# Fitting a minibinder to the strands and helices of FliN

An exposed beta strand poses a double chemical problem. Its backbone needs hydrogen-bond partners in the proper register, while the greasy side chains beside it need cover from water. This site on FliN, a flagellar motor switch protein from Rhodobacterales, added a short, leucine-rich helix and a rim of loops and charged residues.

Target sequence: MDDTTAAPRPKTDTPLTQVPIEITVSVGRARPLVRDLLKLDEGSVLTLDKSLDDPVELFVGDRLIGIGVLEVVEEGEAARLAVRLTEVADMSGRS

Starting minibinder, 77 residues: SIFRQVRRALRRVVERYGDAMLDREVDVEVELNLQTQQGVMVLRVQTPGGLRIFPLPFPLREFIELIKAMERAQRNQ

Modelled complex:
Amino acid sequence: MDDTTAAPRPKTDTPLTQVPIEITVSVGRARPLVRDLLKLDEGSVLTLDKSLDDPVELFVGDRLIGIGVLEVVEEGEAARLAVRLTEVADMSGRS
Amino acid sequence: SIFRQVRRALRRVVERYGDAMLDREVDVEVELNLQTQQGVMVLRVQTPGGLRIFPLPFPLREFIELIKAMERAQRNQ
Repeated sequence: MDDTTAAPRPKTDTPLTQVPIEITVSVGRARPLVRDLLKLDEGSVLTLDKSLDDPVELFVGDRLIGIGVLEVVEEGEAARLAVRLTEVADMSGRS
Repeated sequence: SIFRQVRRALRRVVERYGDAMLDREVDVEVELNLQTQQGVMVLRVQTPGGLRIFPLPFPLREFIELIKAMERAQRNQ
């Protein structure tokens, strides 16, 4: 009857990229040389193509879903990153 | 630290493919997952054996500290 899906193992069926609510934020890119990356140490600076003040893009998988601003929210000693959305892309294929 | 992970991954590439790799460009992208509070630094480097992709996870605590340091240096003391 319904046998082929009876035991989808989470390990085999759930790569992290398949989590439906997982939103990623792209902060920027860089193109250093291998030799430059081998020199990185505590305190080194890796320059990305974006400033941290620039808007960031939010994705579900490879699909852009919005634009926002990175914010650090401090709660005592526990700091968290959040994004305040400023623009929202079309999030669904519903017509 | 994330930098140690980067050095470890690329040192292995140089060991396998030779010192010519030292002058190859690496496409570095930083992605954040706000739900898990984890970041991933994705390294992409072309090698004689094909494109190598290293997704290097790090806790966002390390990235938050970087943001605070950059804010102090750039526009927000």

The starting binder laid its first strand alongside a FliN strand, with its first and third helices flanking the pair. Every structure here, and every gain, loss or tie, was a computational estimate rather than a measurement.

Each design was made from, and compared with, the best one so far: the incumbent. Target residues are marked as FliN's, and all others belong to the binder.

## The amino terminus and the second strand

When glutamine was introduced in place of Ser1, predicted binding stayed about the same. Serine had hydrogen-bonded to FliN Glu42, whereas glutamine found no lasting partner, suggesting that this terminal bond was worth little. The starting design remained the incumbent.

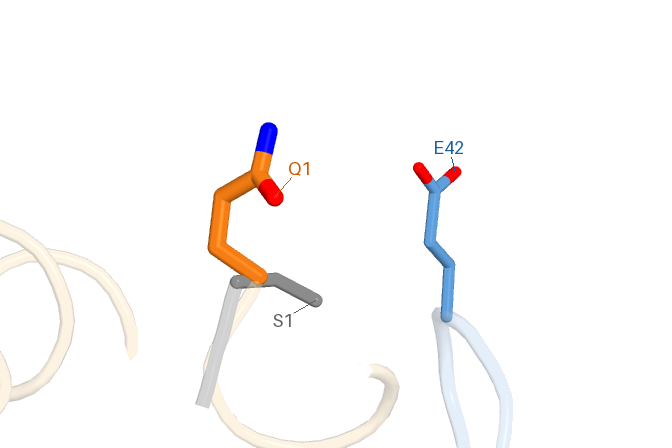
Glutamine in place of Ser1 near FliN Glu42, with the old side chain gray, the new one orange and target residues blue. These views use one predicted model apiece and draw its polar contacts as dashes; the text counts only contacts that most of the models share.

Binding was evaluated for isoleucine in place of Val45, which neither helped nor hurt in the prediction. Either side chain only grazed FliN Val34 from the second strand. Although Gln35 gained contacts elsewhere, valine was retained.

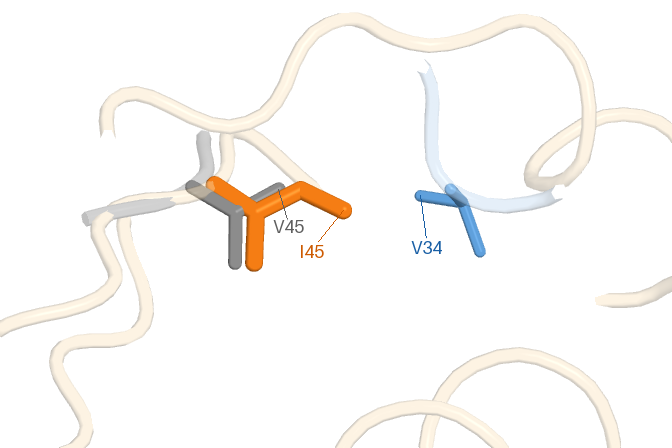
Isoleucine in place of Val45, near FliN Val34.

## The paired strand and its entry loop

Against the incumbent, the design with tyrosine in place of Val26 lost on predicted affinity. This loop position kept its backbone hydrogen bond to FliN Pro32 and still touched FliN Val34 and Leu37. However, packing shifted around Val6, Val28 and Leu32, so the large ring may have fitted only at its neighbors' expense.

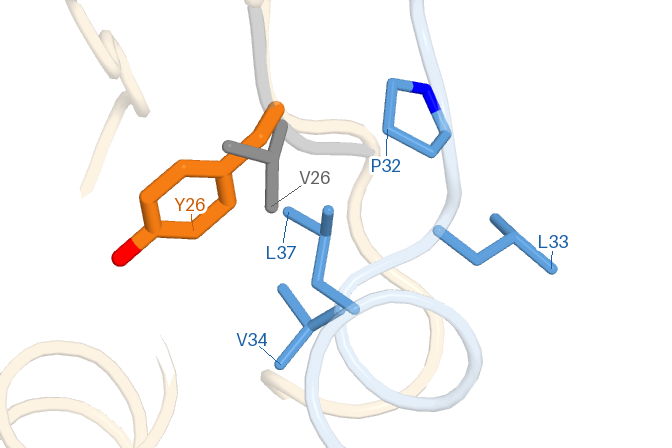
Tyrosine in place of Val26, among FliN Pro32, Val34 and Leu37.

Consider threonine in place of Val30, which tended to leave modelled binding alone. Threonine resembles valine in shape but trades a methyl for a hydroxyl. It stayed against FliN Val27 while losing contact with FliN Leu48 and the backbone bond to FliN Gly28. The strand apparently tolerated this, but the mutation was not kept.

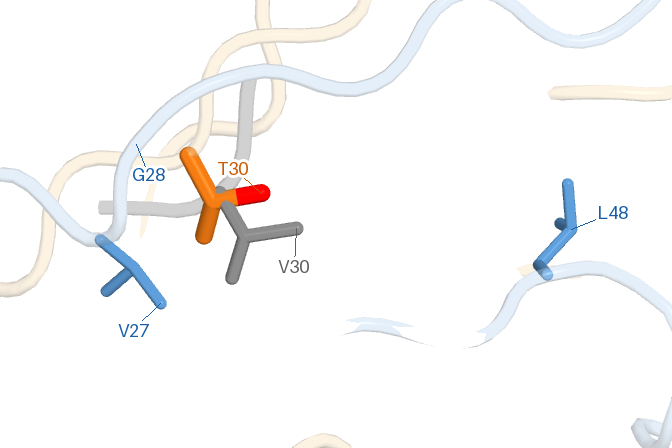
Threonine in place of Val30, beside FliN Val27, Gly28 and Leu48.

## The hydrophobic flanks

Engineered into the incumbent together, lysine in place of Gln37 and tryptophan in place of Phe63 preserved predicted binding. On the second strand, lysine gave up glutamine's contact with FliN Arg80 and its hydrogen bond to the FliN Leu81 backbone. On the third helix, tryptophan kept FliN Val27 and Leu81 covered and also reached FliN Leu70. The effects could have cancelled or both been small, and neither mutation was carried forward.

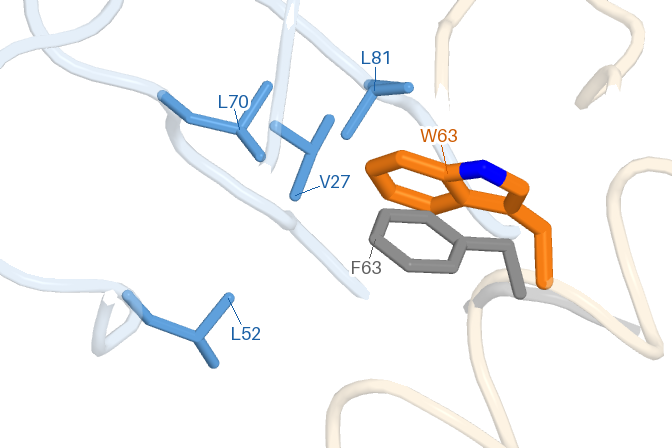
Tryptophan in place of Phe63, with FliN Val27, Leu70 and Leu81.

With isoleucine introduced in place of Val26, computed binding stayed about level. The backbone bond survived, and packing moved from FliN Val34 toward FliN Pro32 while retaining FliN Leu37. The loop seemed to accept a modestly larger branched residue more readily than tyrosine. Valine stayed.

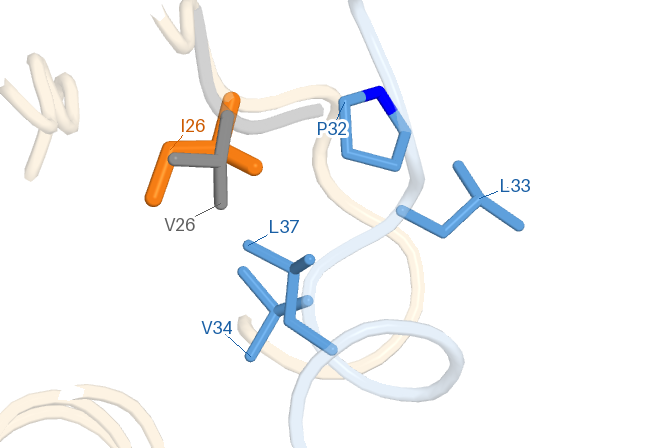
Isoleucine in place of Val26, among FliN Pro32, Val34 and Leu37.

Aspartate in place of Phe3 was evaluated next and neither helped nor hurt predicted binding. Despite its charge and smaller size, it still lay against FliN Leu40 and Asp41. This end of the first helix apparently did not require a ring, and the incumbent stood.

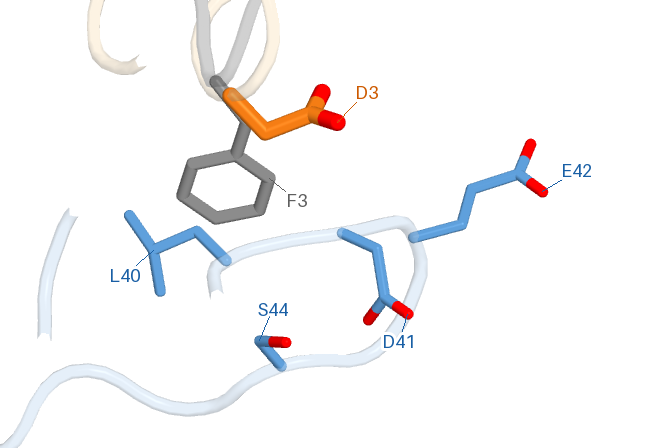
Aspartate in place of Phe3, near FliN Leu40 and Asp41.

## The middle of the third helix

Against the incumbent, the design with arginine in place of Lys68 won on predicted affinity. Arginine kept the salt bridge to FliN Glu74 but lost lysine's contact with FliN Val72. Its broad guanidinium group may have paired better with the carboxylate, although the contacts alone did not explain the gain. This design became the incumbent.

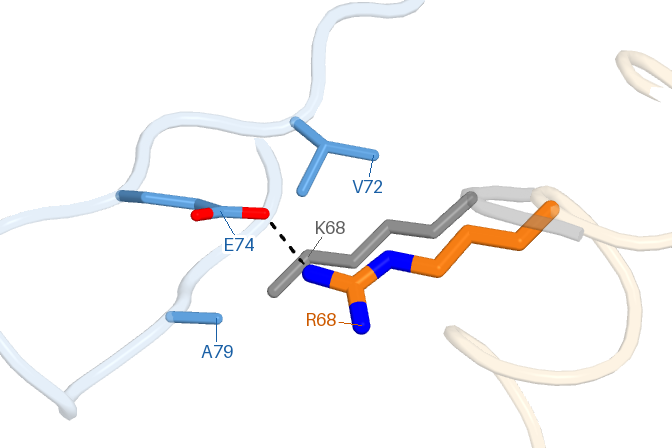
Arginine in place of Lys68, with FliN Val72, Glu74 and Ala79.

Consider valine in place of Phe63, which left computed binding largely alone. The smaller side chain no longer reached FliN Val27 and only brushed FliN Leu81, while Gln37 settled against FliN Arg80 and Leu81. Aromatic bulk seemed dispensable here, but valine was not adopted.

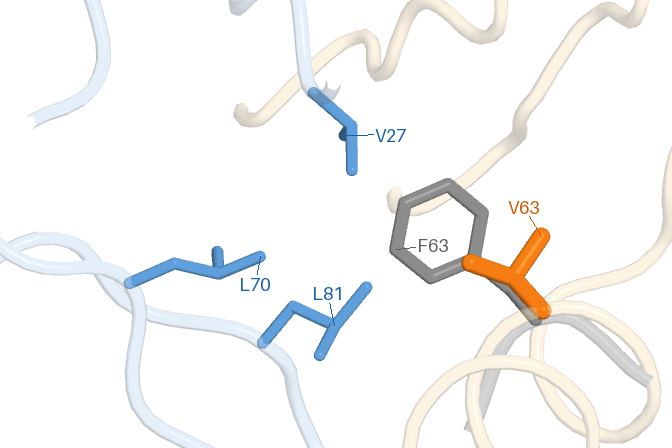
Valine in place of Phe63, near FliN Val27, Leu70 and Leu81.

## The charged face of the strand

Engineered into the incumbent, tryptophan in place of Glu29 loosened predicted binding. The ring still rested on FliN Arg29 but could not reproduce glutamate's salt bridge to it, and the hydrogen bond to FliN Ser26 disappeared. Nearby, Val28 lost contact with FliN Ala30 and Val30 lost its backbone bond to FliN Gly28, hinting that the bulk disturbed the strand pairing.

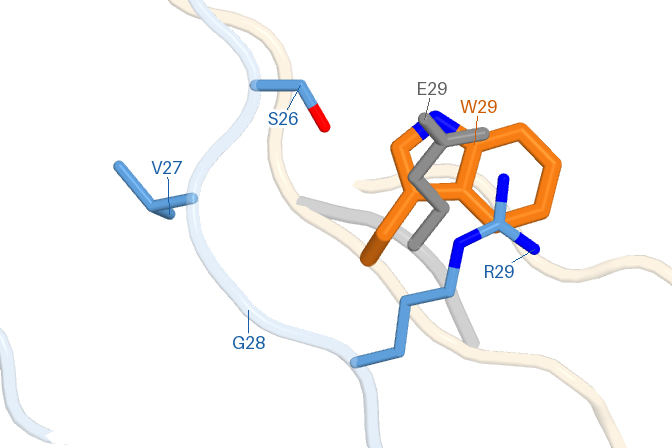
Tryptophan in place of Glu29, across from FliN Ser26 and Arg29.

When glutamine was introduced in place of Glu25, modelled binding hardly changed. Glutamate had only skimmed FliN Arg31, Pro32 and Leu33 from the entry loop, while the amide bonded to the FliN Arg31 backbone. Such a bond may simply replace one to water. Glutamate was retained.

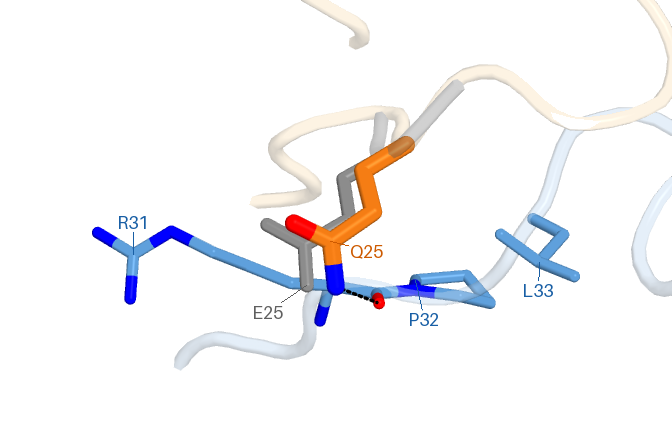
Glutamine in place of Glu25, beside FliN Arg31, Pro32 and Leu33.

## Where the third helix meets the strand

Binding was evaluated for leucine in place of Phe63 together with asparagine in place of Met70, a pair that helped in the prediction. Leucine kept contact with FliN Leu81 but released FliN Val27, and asparagine touched FliN Leu48 as methionine had. Ile67 moved from FliN Leu52 to FliN Val27, and Leu66 reached FliN Leu48. The smaller side chains may have let the helix reseat, though neither could be credited alone. Both joined Arg68 in the new incumbent.

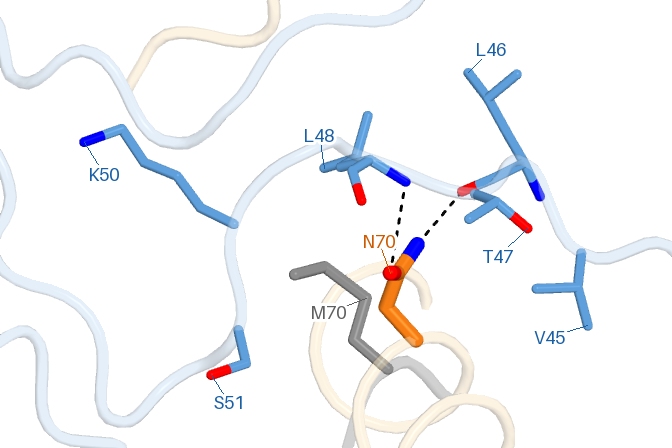
Asparagine in place of Met70, near FliN Leu48, Lys50 and Ser51.

Against this incumbent, the design with isoleucine in place of Val30 tied on predicted affinity. It preserved the backbone bonds to FliN Val27 and Gly28 and the nonpolar contacts with FliN Val27 and Leu48. There seemed to be room for the extra carbon but no reward, so valine stayed.

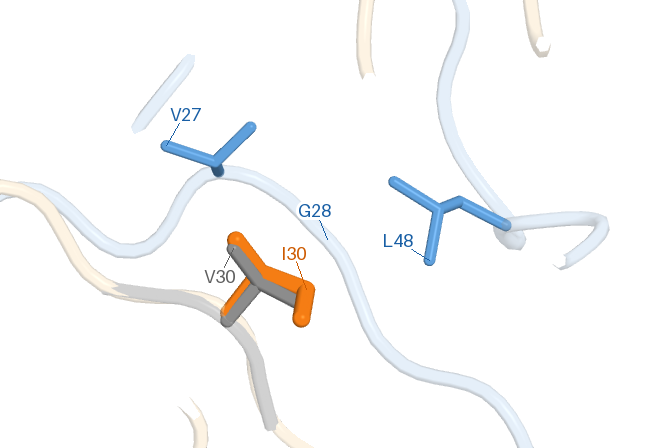
Isoleucine in place of Val30, beside FliN Val27, Gly28 and Leu48.

Consider arginine in place of Gln5 with phenylalanine in place of Leu32, which together left expected binding much as it was. Position 5, on the first helix, had no stable target contact either way. Phenylalanine kept leucine's hold on FliN Val25 and Leu81 and extended to FliN Val27 and Leu70. The wider contact brought no evident benefit, and the pair was dropped.

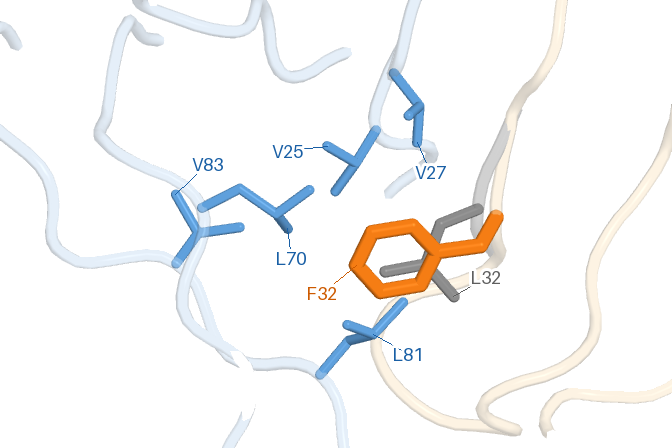
Phenylalanine in place of Leu32, among FliN Val25, Val27, Leu70 and Leu81.

## Around the rim

Engineered in together, tryptophan in place of Arg4 and leucine in place of Glu29 preserved computed binding. Neither residue at position 4 engaged the target steadily. Leucine lay against FliN Arg29 without the salt bridge or the bond to FliN Ser26. Tryptophan at position 29 had lost those too, so its penalty more plausibly came from size, although the backgrounds differed. The incumbent was unchanged.

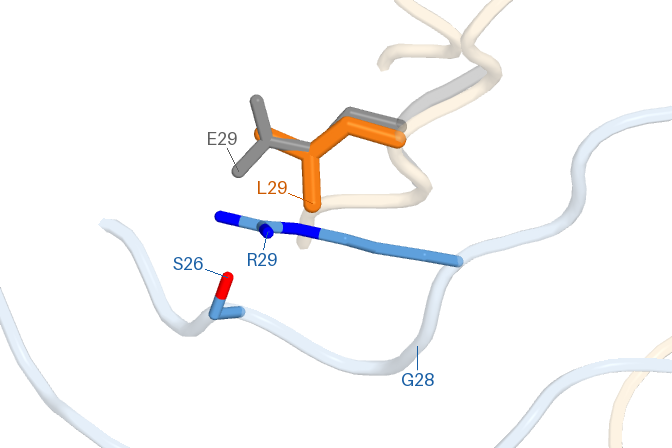
Leucine in place of Glu29, across from FliN Ser26 and Arg29.

When histidine was introduced in place of Asn70, predicted binding weakened. The ring touched FliN Leu52 instead of FliN Leu48, and Ile67 returned to FliN Leu52. Leu66 lost FliN Leu48, and Gln74 lost FliN Ser51. The larger residue appeared to undo part of the helix's reseating, and asparagine stayed.

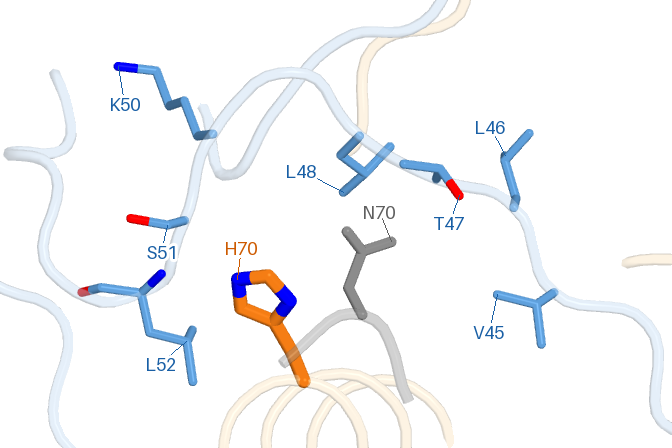
Histidine in place of Asn70, near FliN Leu48, Ser51 and Leu52.

Glutamine in place of Arg11 was evaluated and neither helped nor hurt modelled binding. From the first helix it leaned on FliN Leu38, which arginine had scarcely reached. That closer fit apparently added little, and it was not retained.

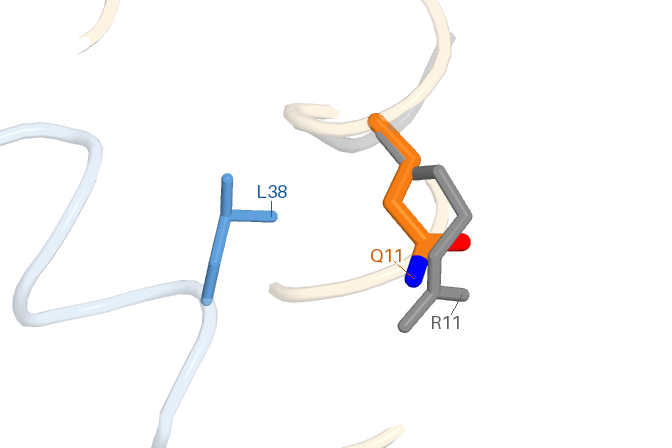
Glutamine in place of Arg11, beside FliN Leu38.

Against the incumbent, the design with aspartate in place of Glu71 won on computed affinity. Both acids touched FliN Leu52 and hydrogen-bonded to its backbone. The difference lay nearby, where Asn70 gained a bond to the backbone of FliN Lys50, and Gln74 to that of FliN Leu48. Being a methylene shorter, aspartate may have drawn the third helix closer to this loop. It was carried forward.

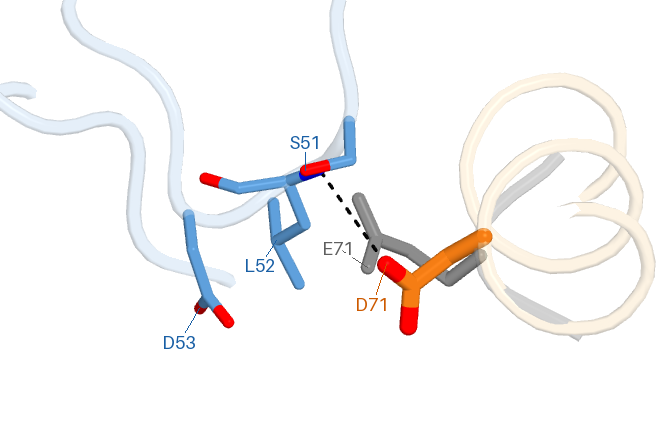
Aspartate in place of Glu71, with FliN Ser51, Leu52 and Asp53.

Consider isoleucine in place of Arg24, which tended to leave predicted binding alone. This loop residue held FliN Val34 through a bond between backbones, which either amino acid could supply. Arginine remained.

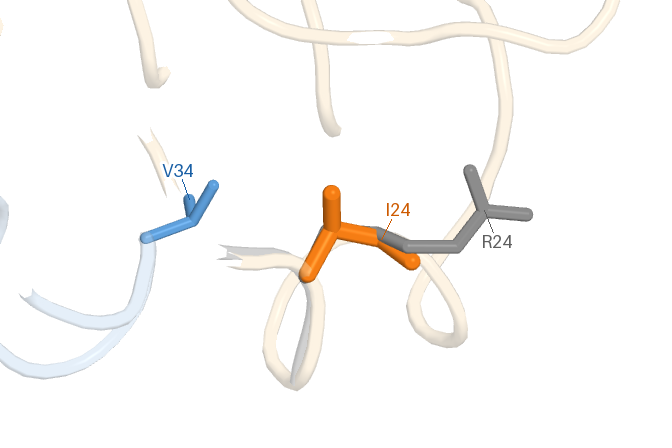
Isoleucine in place of Arg24, near FliN Val34.

## The whole interface

The best design overall carried leucine in place of Phe63, arginine in place of Lys68, asparagine in place of Met70 and aspartate in place of Glu71, all on the third helix. It was predicted to bind far better than the start, with a confidently modelled interface.

Final sequence: SIFRQVRRALRRVVERYGDAMLDREVDVEVELNLQTQQGVMVLRVQTPGGLRIFPLPFPLRELIELIRANDRAQRNQ

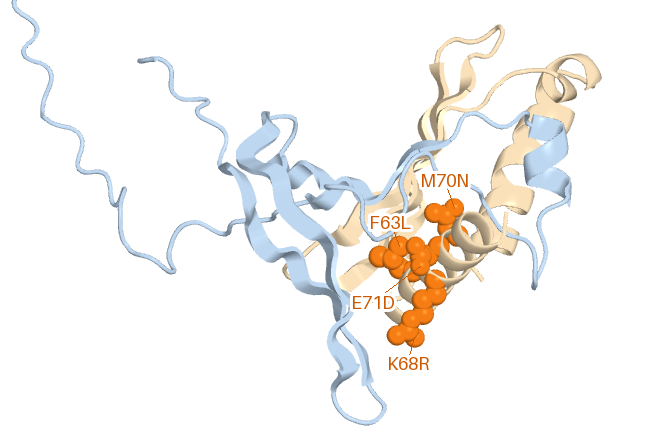
The final complex, with FliN pale blue, the binder pale orange and side chains that differ from the start as orange spheres.

The predictions favored a binder that paired its backbone with FliN from about position 22 to 34 and supported that pairing with nonpolar side chains. Val26, Val28, Val30, Leu32 and Leu34 lined the seam, while Val6 and Leu10 covered FliN's short helix. Valine or isoleucine suited positions 26 and 30, and the latter also tolerated threonine. Acids at 23, 25, 27 and 29 faced FliN's arginines, although neutral replacements at 25 and 29 could tie.

On the third helix, the favored design set aliphatic residues at 60, 63, 64 and 67 around FliN Leu81, with arginine at 68 facing FliN Glu74. Short polar residues at 70 and 71, helped by Gln74, bonded to the backbone of the FliN loop from Leu48 to Leu52.

The changes to avoid were tyrosine at 26, tryptophan at 29 and histidine at 70, each a ring that seemed to unsettle neighboring contacts. Designs with larger hydrophobic residues elsewhere merely tied. On this surface, the predictions favored side chains compact enough to let the strand and helix sit close to the target.